# Designing a minibinder against an Rrf2 family regulator

How can a small protein grip a surface where positive and negative charges sit beside oily side chains? Water already accommodates the charged groups well, so a binder that covers them must offer suitable partners while also fitting the nonpolar parts. This is the problem posed by a mostly helical site on an Rrf2 family transcriptional regulator from unclassified Deltaproteobacteria. Every structure and binding effect described here is computed rather than measured.

Target sequence: MKLSSRCTYAIRAMFDIAFHGNEQPIAGREIAHREDIPQRFLEQILLQLRKAELVISRRGPAGGYLLAREADEITFFDIVDAIDGLIEMDDLPSADELDQGNEIASKQVTSLVWTDIAERIRTQMRSETLGDMVKRAEKLRVYREGAETLYYVI

Starting binder, 67 residues: SLSREELEDLYIYLFEEFERRHGGDKEATRRFRRYMNAFVDVFTGDFDADRLERILRAMRDFIENYR

The two are predicted to dock like this:
């Protein structure tokens, strides 16, 4: 399973704002440059993230983008749903709908298995926050800096 | 074939046109996102101007014919 490039760019943009923001707006050009995202695609993506209320924008020369709420309150699901909407499970049957049908047993079982898998995926995506991603990145940075220091002293 | 810049310009224009005509329609948006994903994947991956033009024509046709 592979996320779309737009979705990947959105996740990277959100991470960039959270990791580098330090409560100040980050210009879209800085995000695009640092994350290697084509500028105009990033502008479209940021518009979608703003419409989903995941970022806010500030105008002016010191303007840019901020998270709309705390990084710990923004889930991986929120970001993917804002861009793709494919994780919304409106098209999957509910348990009640499966019980009402005169479907053959194999279709009912297959639908129940798929529904269970889809729900587990959504639950996992909702459990991972942007704040968790930032913490993982910080731990990696500290590890690499420590290893690099050892390299130069041996 | 259109240039990389012309392809990008038309893509952004079509997105804006979609938003004006159908932006409030959840089903239209769900379907239109598939075209947007395909375009950006090809544009930033194995670039192919002819394939991108076909995707853009599909996007325009969806905007004009949806409902």
């Amino acid at each position: 399973m592979k996320l779309s490039s737009r979705c990947t760019y959105a996740i990277r943009a959100m991470f960039d704002i959270a990791f580098h923001g330090n409560e100040q707006p980050i210009a879209g050009r800085e995000i695009a440059h640092r994350e290697d995202i084509p500028q105009r695609f990033l502008e479209q993506i940021l518009l979608q993230l703003r419409k989903a209320e995941l970022v806010i924008s500030r105008r002016g020369p010191a303007g840019g983008y901020l998270l709309a709420r705390e990084a710990d309150e923004i889930t991986f699901f929120d970001i993917v749903d804002a861009i793709d909407g494919l994780i919304e499970m409106d098209d999957l049957p509910s348990a009640d709908e499966l019980d009402q049908g005169n479907e053959i047993a194999s279709k009912q079982v297959t639908s129940l298995v798929w529904t269970d898998i889809a729900e587990r995926i959504r639950t996992q995506m909702r459990s991972e926050t942007l704040g968790d991603m930032v913490k993982r990145a910080e731990k990696l940075r500290v590890y690499r800096e420590g290893a690099e220091t050892l390299y130069y002293v041996i | 074939s259109l240039s990389r810049e012309e392809l990008e310009d038309l893509y952004i224009y079509l997105f804006e046109e979609f938003e004006r005509r159908h932006g409030g329609d959840k089903e239209a948006t769900r379907r239109f996102r598939r075209y947007m994903n395909a375009f950006v994947d090809v544009f930033t991956g194995d670039f192919d101007a002819d394939r991108l033009e076909r995707i853009l024509r599909a996007m325009r046709d969806f905007i004009e014919n949806y409902r």

The binder meets the target with two helices. Helix 1 lies against target R40, F41, Q44, L47 and K51, while helix 2 reaches target S4, S5, R6, Y9, F41 and an acidic stretch that includes D84. Each round makes substitutions in the working design, the best binder so far, and is judged against it.

## Round 1

Q: Binder F43, in helix 2, packs against target F41. What does F43L do?

A: It is predicted to weaken binding, and the variant has no reliable placement on the target. Leucine is still hydrophobic, but may be a poor stand-in for a flat ring beside another ring.

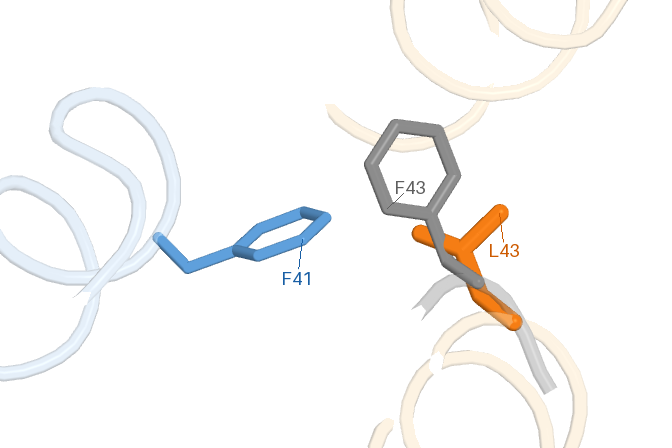
F43L near target F41, with the old side chain in gray, the new one in orange and the target's residues in blue. Dashes in these pictures mark polar contacts in a single prediction; a bond that most other predictions lack is treated as absent in the text.

## Round 2

Q: In helix 1, binder E8 lies against target R40 and forms a salt bridge with it. How does E8W fare?

A: Binding is predicted to weaken, with no dependable model of the complex. Tryptophan can stack on arginine, but it gives up the charge pairing, which may matter more here.

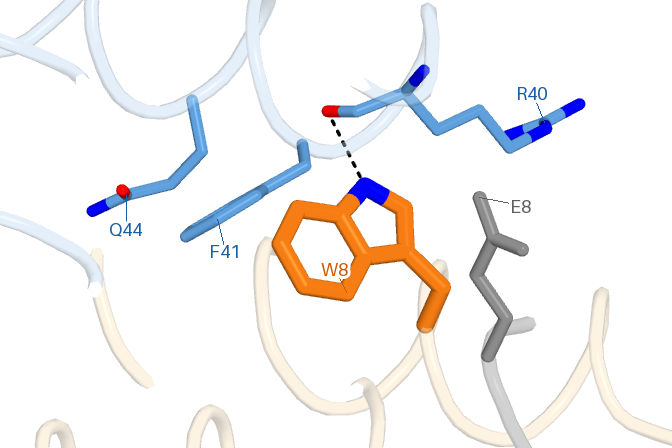
E8W with target R40, F41 and Q44.

## Round 3

Q: What if binder E8, the partner of target R40, is shortened by E8D?

A: This too is predicted to weaken binding, and the binder's position is uncertain. Charge alone seems insufficient: glutamate's extra carbon may supply the reach needed to meet the arginine.

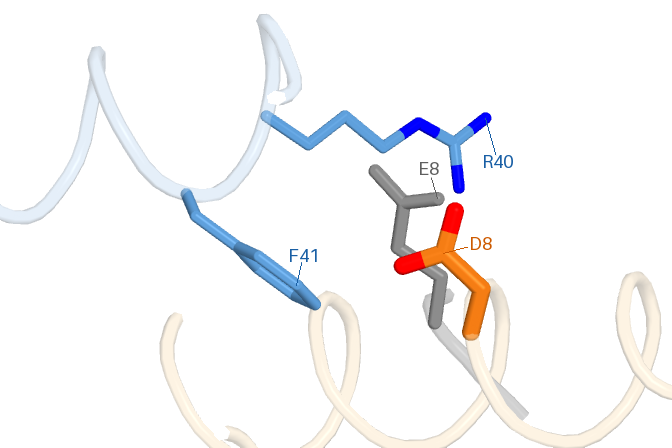
E8D beside target R40 and F41.

## Round 4

Q: In helix 2, binder M36 rests on target R6, while binder N37 touches target S4 and hydrogen-bonds to R6 and D84. What follows from M36I with N37R?

A: The pair is predicted to weaken binding and yields no trustworthy arrangement. Arginine could repel target R6, or branched isoleucine could fit badly, but the two effects cannot be separated.

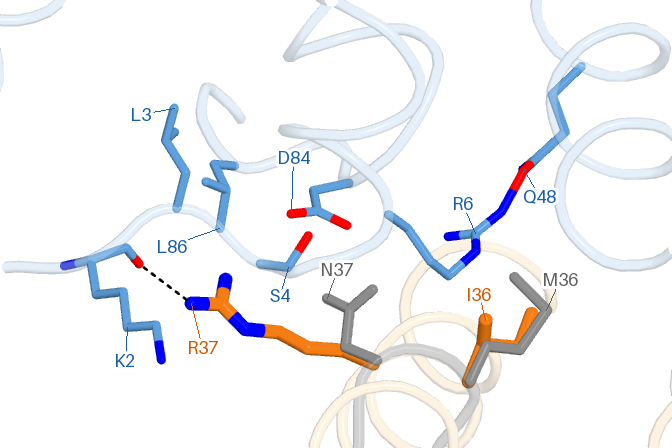
M36I and N37R amid target residues including S4, R6 and D84.

## Round 5

Q: Binder T29, in helix 2, makes no lasting contact with the target. What happens with T29Y?

A: The substitution is predicted to strengthen binding greatly and enters the working design. Y29 packs against target Q48, hydrogen-bonds to it, and also bonds to the backbone of target A82. Tyrosine probably spans a gap that threonine cannot, bringing both a packing surface and a polar tip.

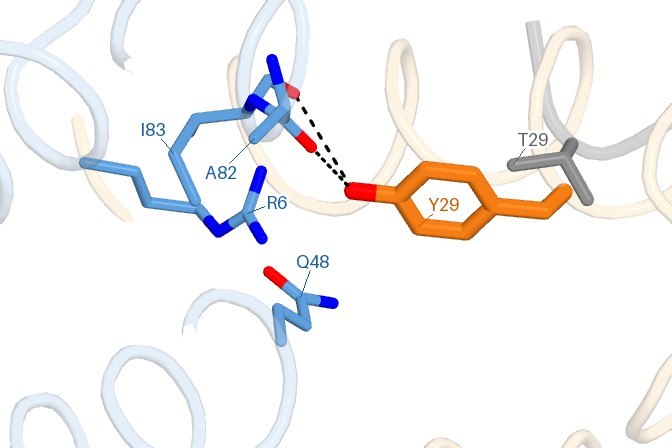
T29Y with target R6, Q48, A82 and I83.

## Round 6

Q: Binder N37 touches target S4 and hydrogen-bonds to both R6 and D84. What is the effect of N37D?

A: It is predicted to weaken binding. D37 keeps the S4 contact and forms a salt bridge with R6, but sits close to the like charge of D84. New contacts from binder Y29 to target R6 and I83 do not compensate. A neutral amide seems better suited to a position between opposite charges.

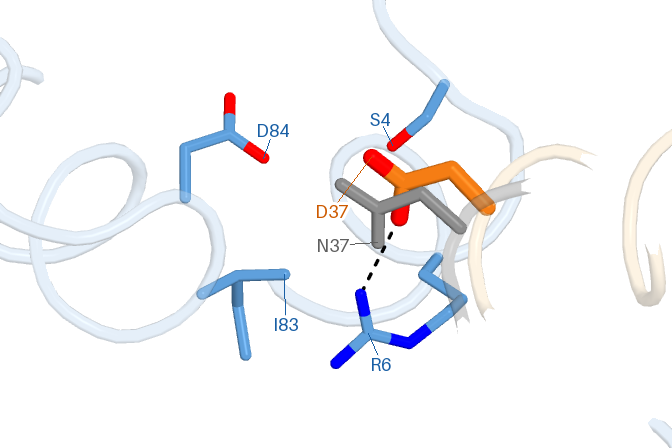
N37D among target S4, R6, I83 and D84.

## Round 7

Q: Binder I12, in helix 1, packs against target R40. What does I12F bring?

A: Binding is predicted to strengthen, so F12 is carried forward. The ring touches target F41 and Q44 as well as R40. This broader coverage plausibly outweighs the contacts that binder F39 and T44 lose with target F41.

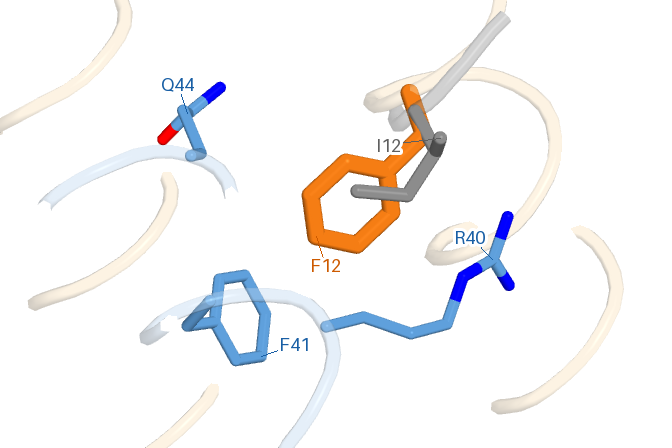
I12F against target R40, F41 and Q44.

## Round 8

Q: Binder F12 now covers target R40, F41 and Q44. How does F12K compare?

A: It is predicted to weaken binding sharply, and no convincing complex emerges. The likely cost is twofold: the ring is gone, and a positive charge arrives near target R40.

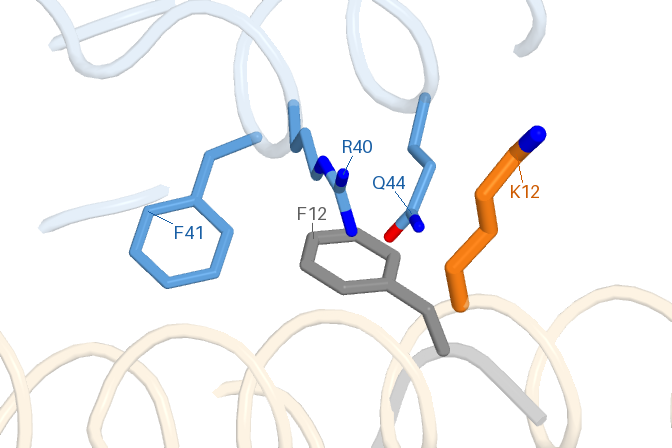
F12K with target R40, F41 and Q44.

## Round 9

Q: Binder R34, in helix 2, forms a salt bridge with D90 in a target loop. What comes of R34L?

A: Predicted binding is essentially unchanged, and the working design keeps R34. Leucine finds no stable partner on the target, while a few contacts shift elsewhere. The bridge appears dispensable, perhaps because water competes well for these charges.

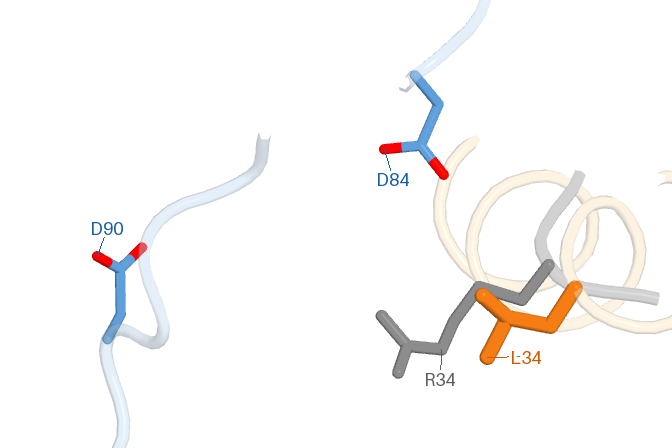
R34L near target D84 and D90.

## Round 10

Q: Binder E19, in helix 1, forms a salt bridge with target K51, while binder E27, in helix 2, has no regular partner on the target. What do E19M and E27D do together?

A: They leave predicted binding about level and are not kept. M19 only grazes K51, and D27 stays out of contact. This bridge may also contribute little, though the second substitution and rearranged contacts elsewhere blur that inference.

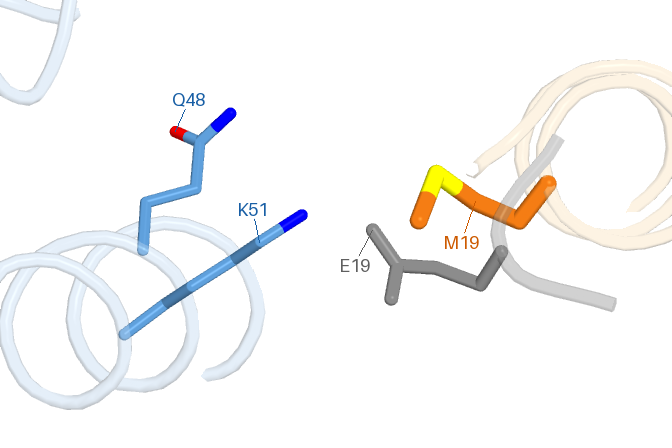
E19M beside target Q48 and K51.

## Round 11

Q: In helix 1, binder Y11 packs against target F41 and Q44 and hydrogen-bonds to Q44. What about Y11D?

A: Binding is predicted to weaken severely, and the binder cannot be placed with confidence. Aspartate probably lacks both the surface to cover F41 and the length to replace tyrosine's hydrogen bond.

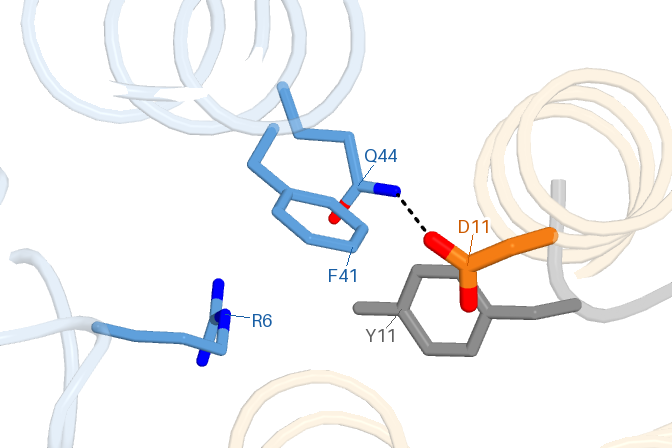
Y11D with target R6, F41 and Q44.

## Round 12

Q: Binder F12 lies across target R40, F41 and Q44. How does an acid do here, in F12D?

A: It is predicted to weaken binding by a wide margin. D12 forms a salt bridge with R40 and a hydrogen bond to Q44, but no longer touches F41, and binder E8 loses its own bridge to R40. With both charges faring badly at position 12, broad nonpolar packing looks like the requirement.

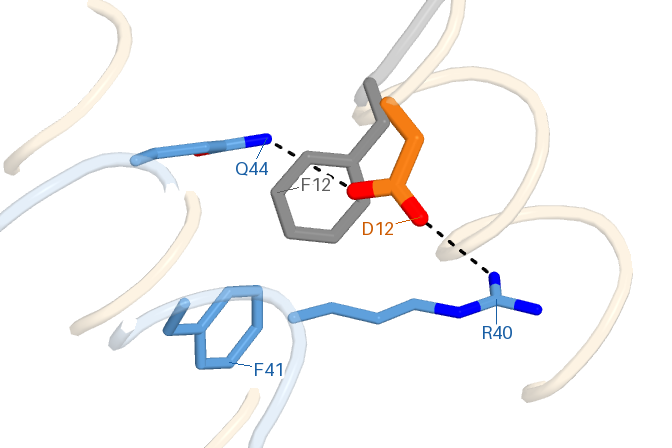
F12D facing target R40, F41 and Q44.

## Round 13

Q: Binder F12 contacts target R40, F41 and Q44. In helix 2, binder R33 packs on target D84, hydrogen-bonds to the backbone of D81 and D84, and forms a salt bridge with E88. What results from F12V with R33Y?

A: Together they are predicted to weaken binding greatly. V12 reaches only R40. Y33 leaves the acidic residues and packs on target Q48, while binder Y29 loses its packing there and binder E8 loses its salt bridge. Reduced coverage and competition between the tyrosines are both plausible causes.

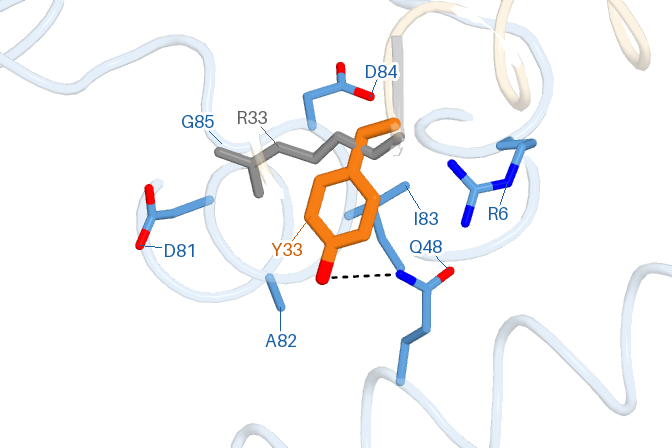
R33Y with target R6, Q48 and the stretch from D81 to G85.

## Round 14

Q: Binder E8 pairs with target R40, and binder R34 with target D90. What happens under E8S and R34A?

A: Predicted binding weakens steeply. Neither small side chain holds a contact with the target. Since R34L alone changes little and the other replacements of E8 fare poorly, E8S is the likelier cause, although this round does not isolate it.

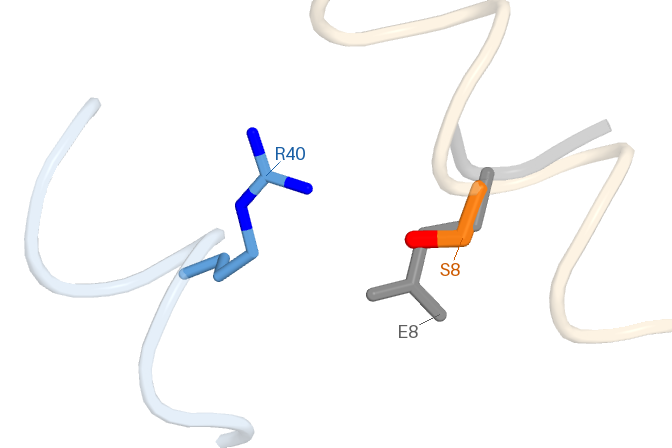
E8S near target R40.

## Round 15

Q: Binder F15, in helix 1, packs against target Q44 and L47, and binder R33 engages target D81, D84 and E88. How do F15I and R33E fare?

A: The combination is predicted to weaken binding. The binder shifts on the target, with I15 just brushing Q44 and E33 just brushing Q48. Binder Y29 also loses its packing on Q48. The missing ring, an acid placed near target acids, or both could be responsible.

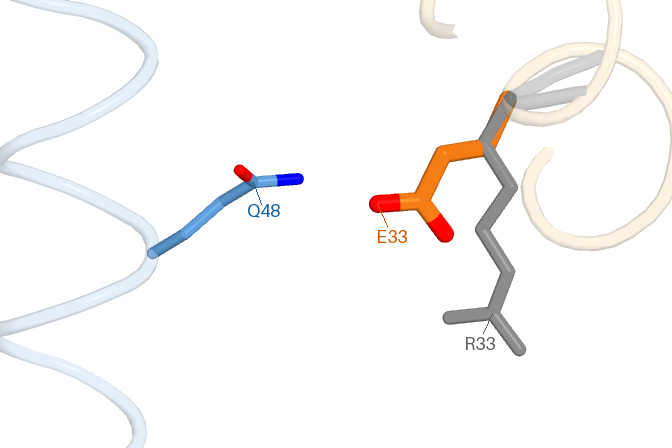
R33E near target Q48, with the old binder laid onto the new pose.

## Round 16

Q: Between them, binder F12 and F15 cover target R40, F41, Q44 and L47. What is the effect of F12I with F15K?

A: They are predicted to weaken binding drastically, leaving the binder's placement unresolved. F12I undoes the gain of round 7, and lysine probably suits the nonpolar L47 poorly, but each one's share is unknown.

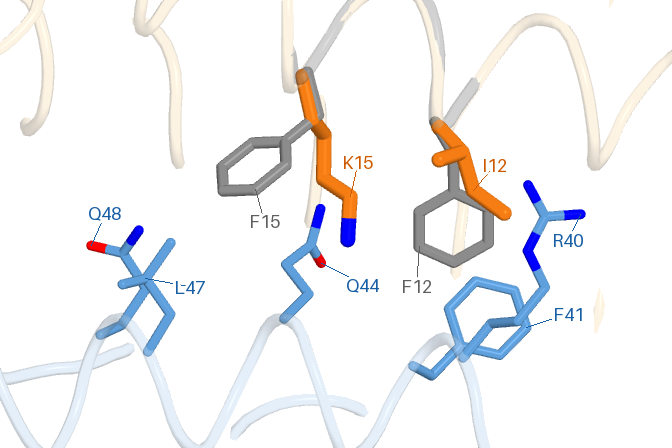
F12I and F15K with target R40, F41, Q44, L47 and Q48, the variant laid onto the earlier design's pose.

## Round 17

Q: Binder R33 contacts target D81, D84 and E88, and binder M36 rests on target R6. What do R33A and M36L do?

A: The pair is predicted to strengthen binding, and both join the working design. A33 still touches D84, and L36 still packs on R6. Binder Y29 trades its bond to the backbone of target A82 for hydrogen bonds to R6 and the I83 backbone, and it packs on I83. Alanine may give the tyrosine room to settle, or leucine may fit better, but neither can be credited alone.

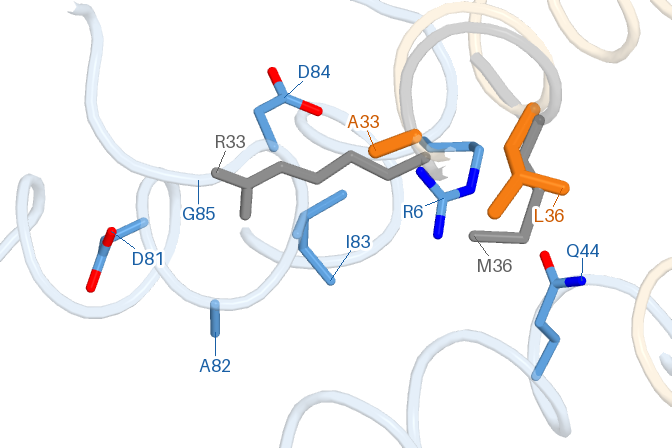
R33A and M36L with target R6, Q44 and the stretch from D81 to G85.

## Round 18

Q: Binder F43 packs against target F41. What does adding a hydroxyl, in F43Y, do?

A: Predicted binding stays about the same, so F43 remains. Y43 keeps the contact with F41. Alongside F43L, this suggests that the ring matters and the hydroxyl is merely tolerated.

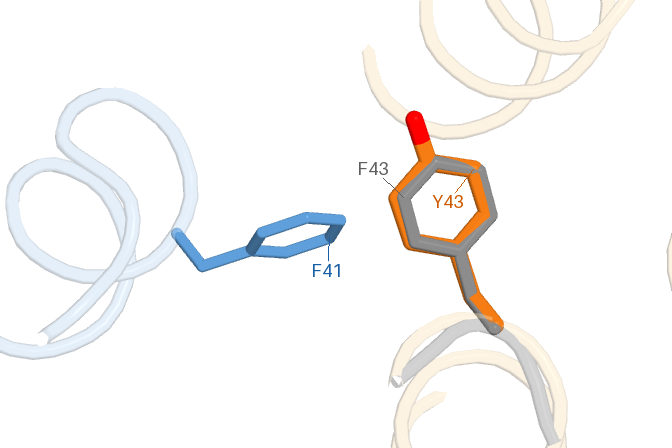
F43Y beside target F41.

## What this target wants

The best design comes from round 17 and carries I12F, T29Y, R33A and M36L. Its interface is modelled with confidence, and it is predicted to bind far more strongly than the starting binder.

Final sequence: SLSREELEDLYFYLFEEFERRHGGDKEAYRRFARYLNAFVDVFTGDFDADRLERILRAMRDFIENYR

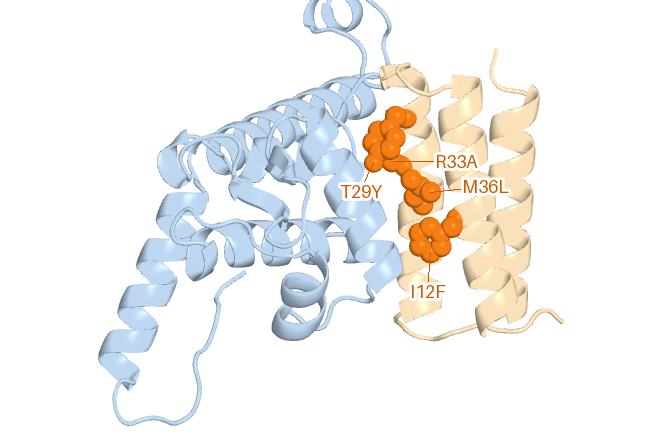
The final complex, with the target in pale blue, the binder in pale orange and the side chains that differ from the start as orange spheres.

The predictions favor aromatic side chains around target F41 and Q44: binder Y11, F12, and phenylalanine or tyrosine at 43. Binder F15 extends this surface to target L47, though it is only tested in paired substitutions. On helix 2, they favor tyrosine at 29, reaching target Q48, R6 and I83, together with the A33 and L36 pair.

Among the polar positions, the predictions favor the reach and charge of glutamate at binder 8, facing target R40, and a neutral asparagine at binder 37, between target R6 and D84. The salt bridges from binder 19, 33 and 34 appear less important. The changes to avoid are replacing the interface rings with small or charged side chains, giving up E8, and adding a salt bridge that also brings like charges together.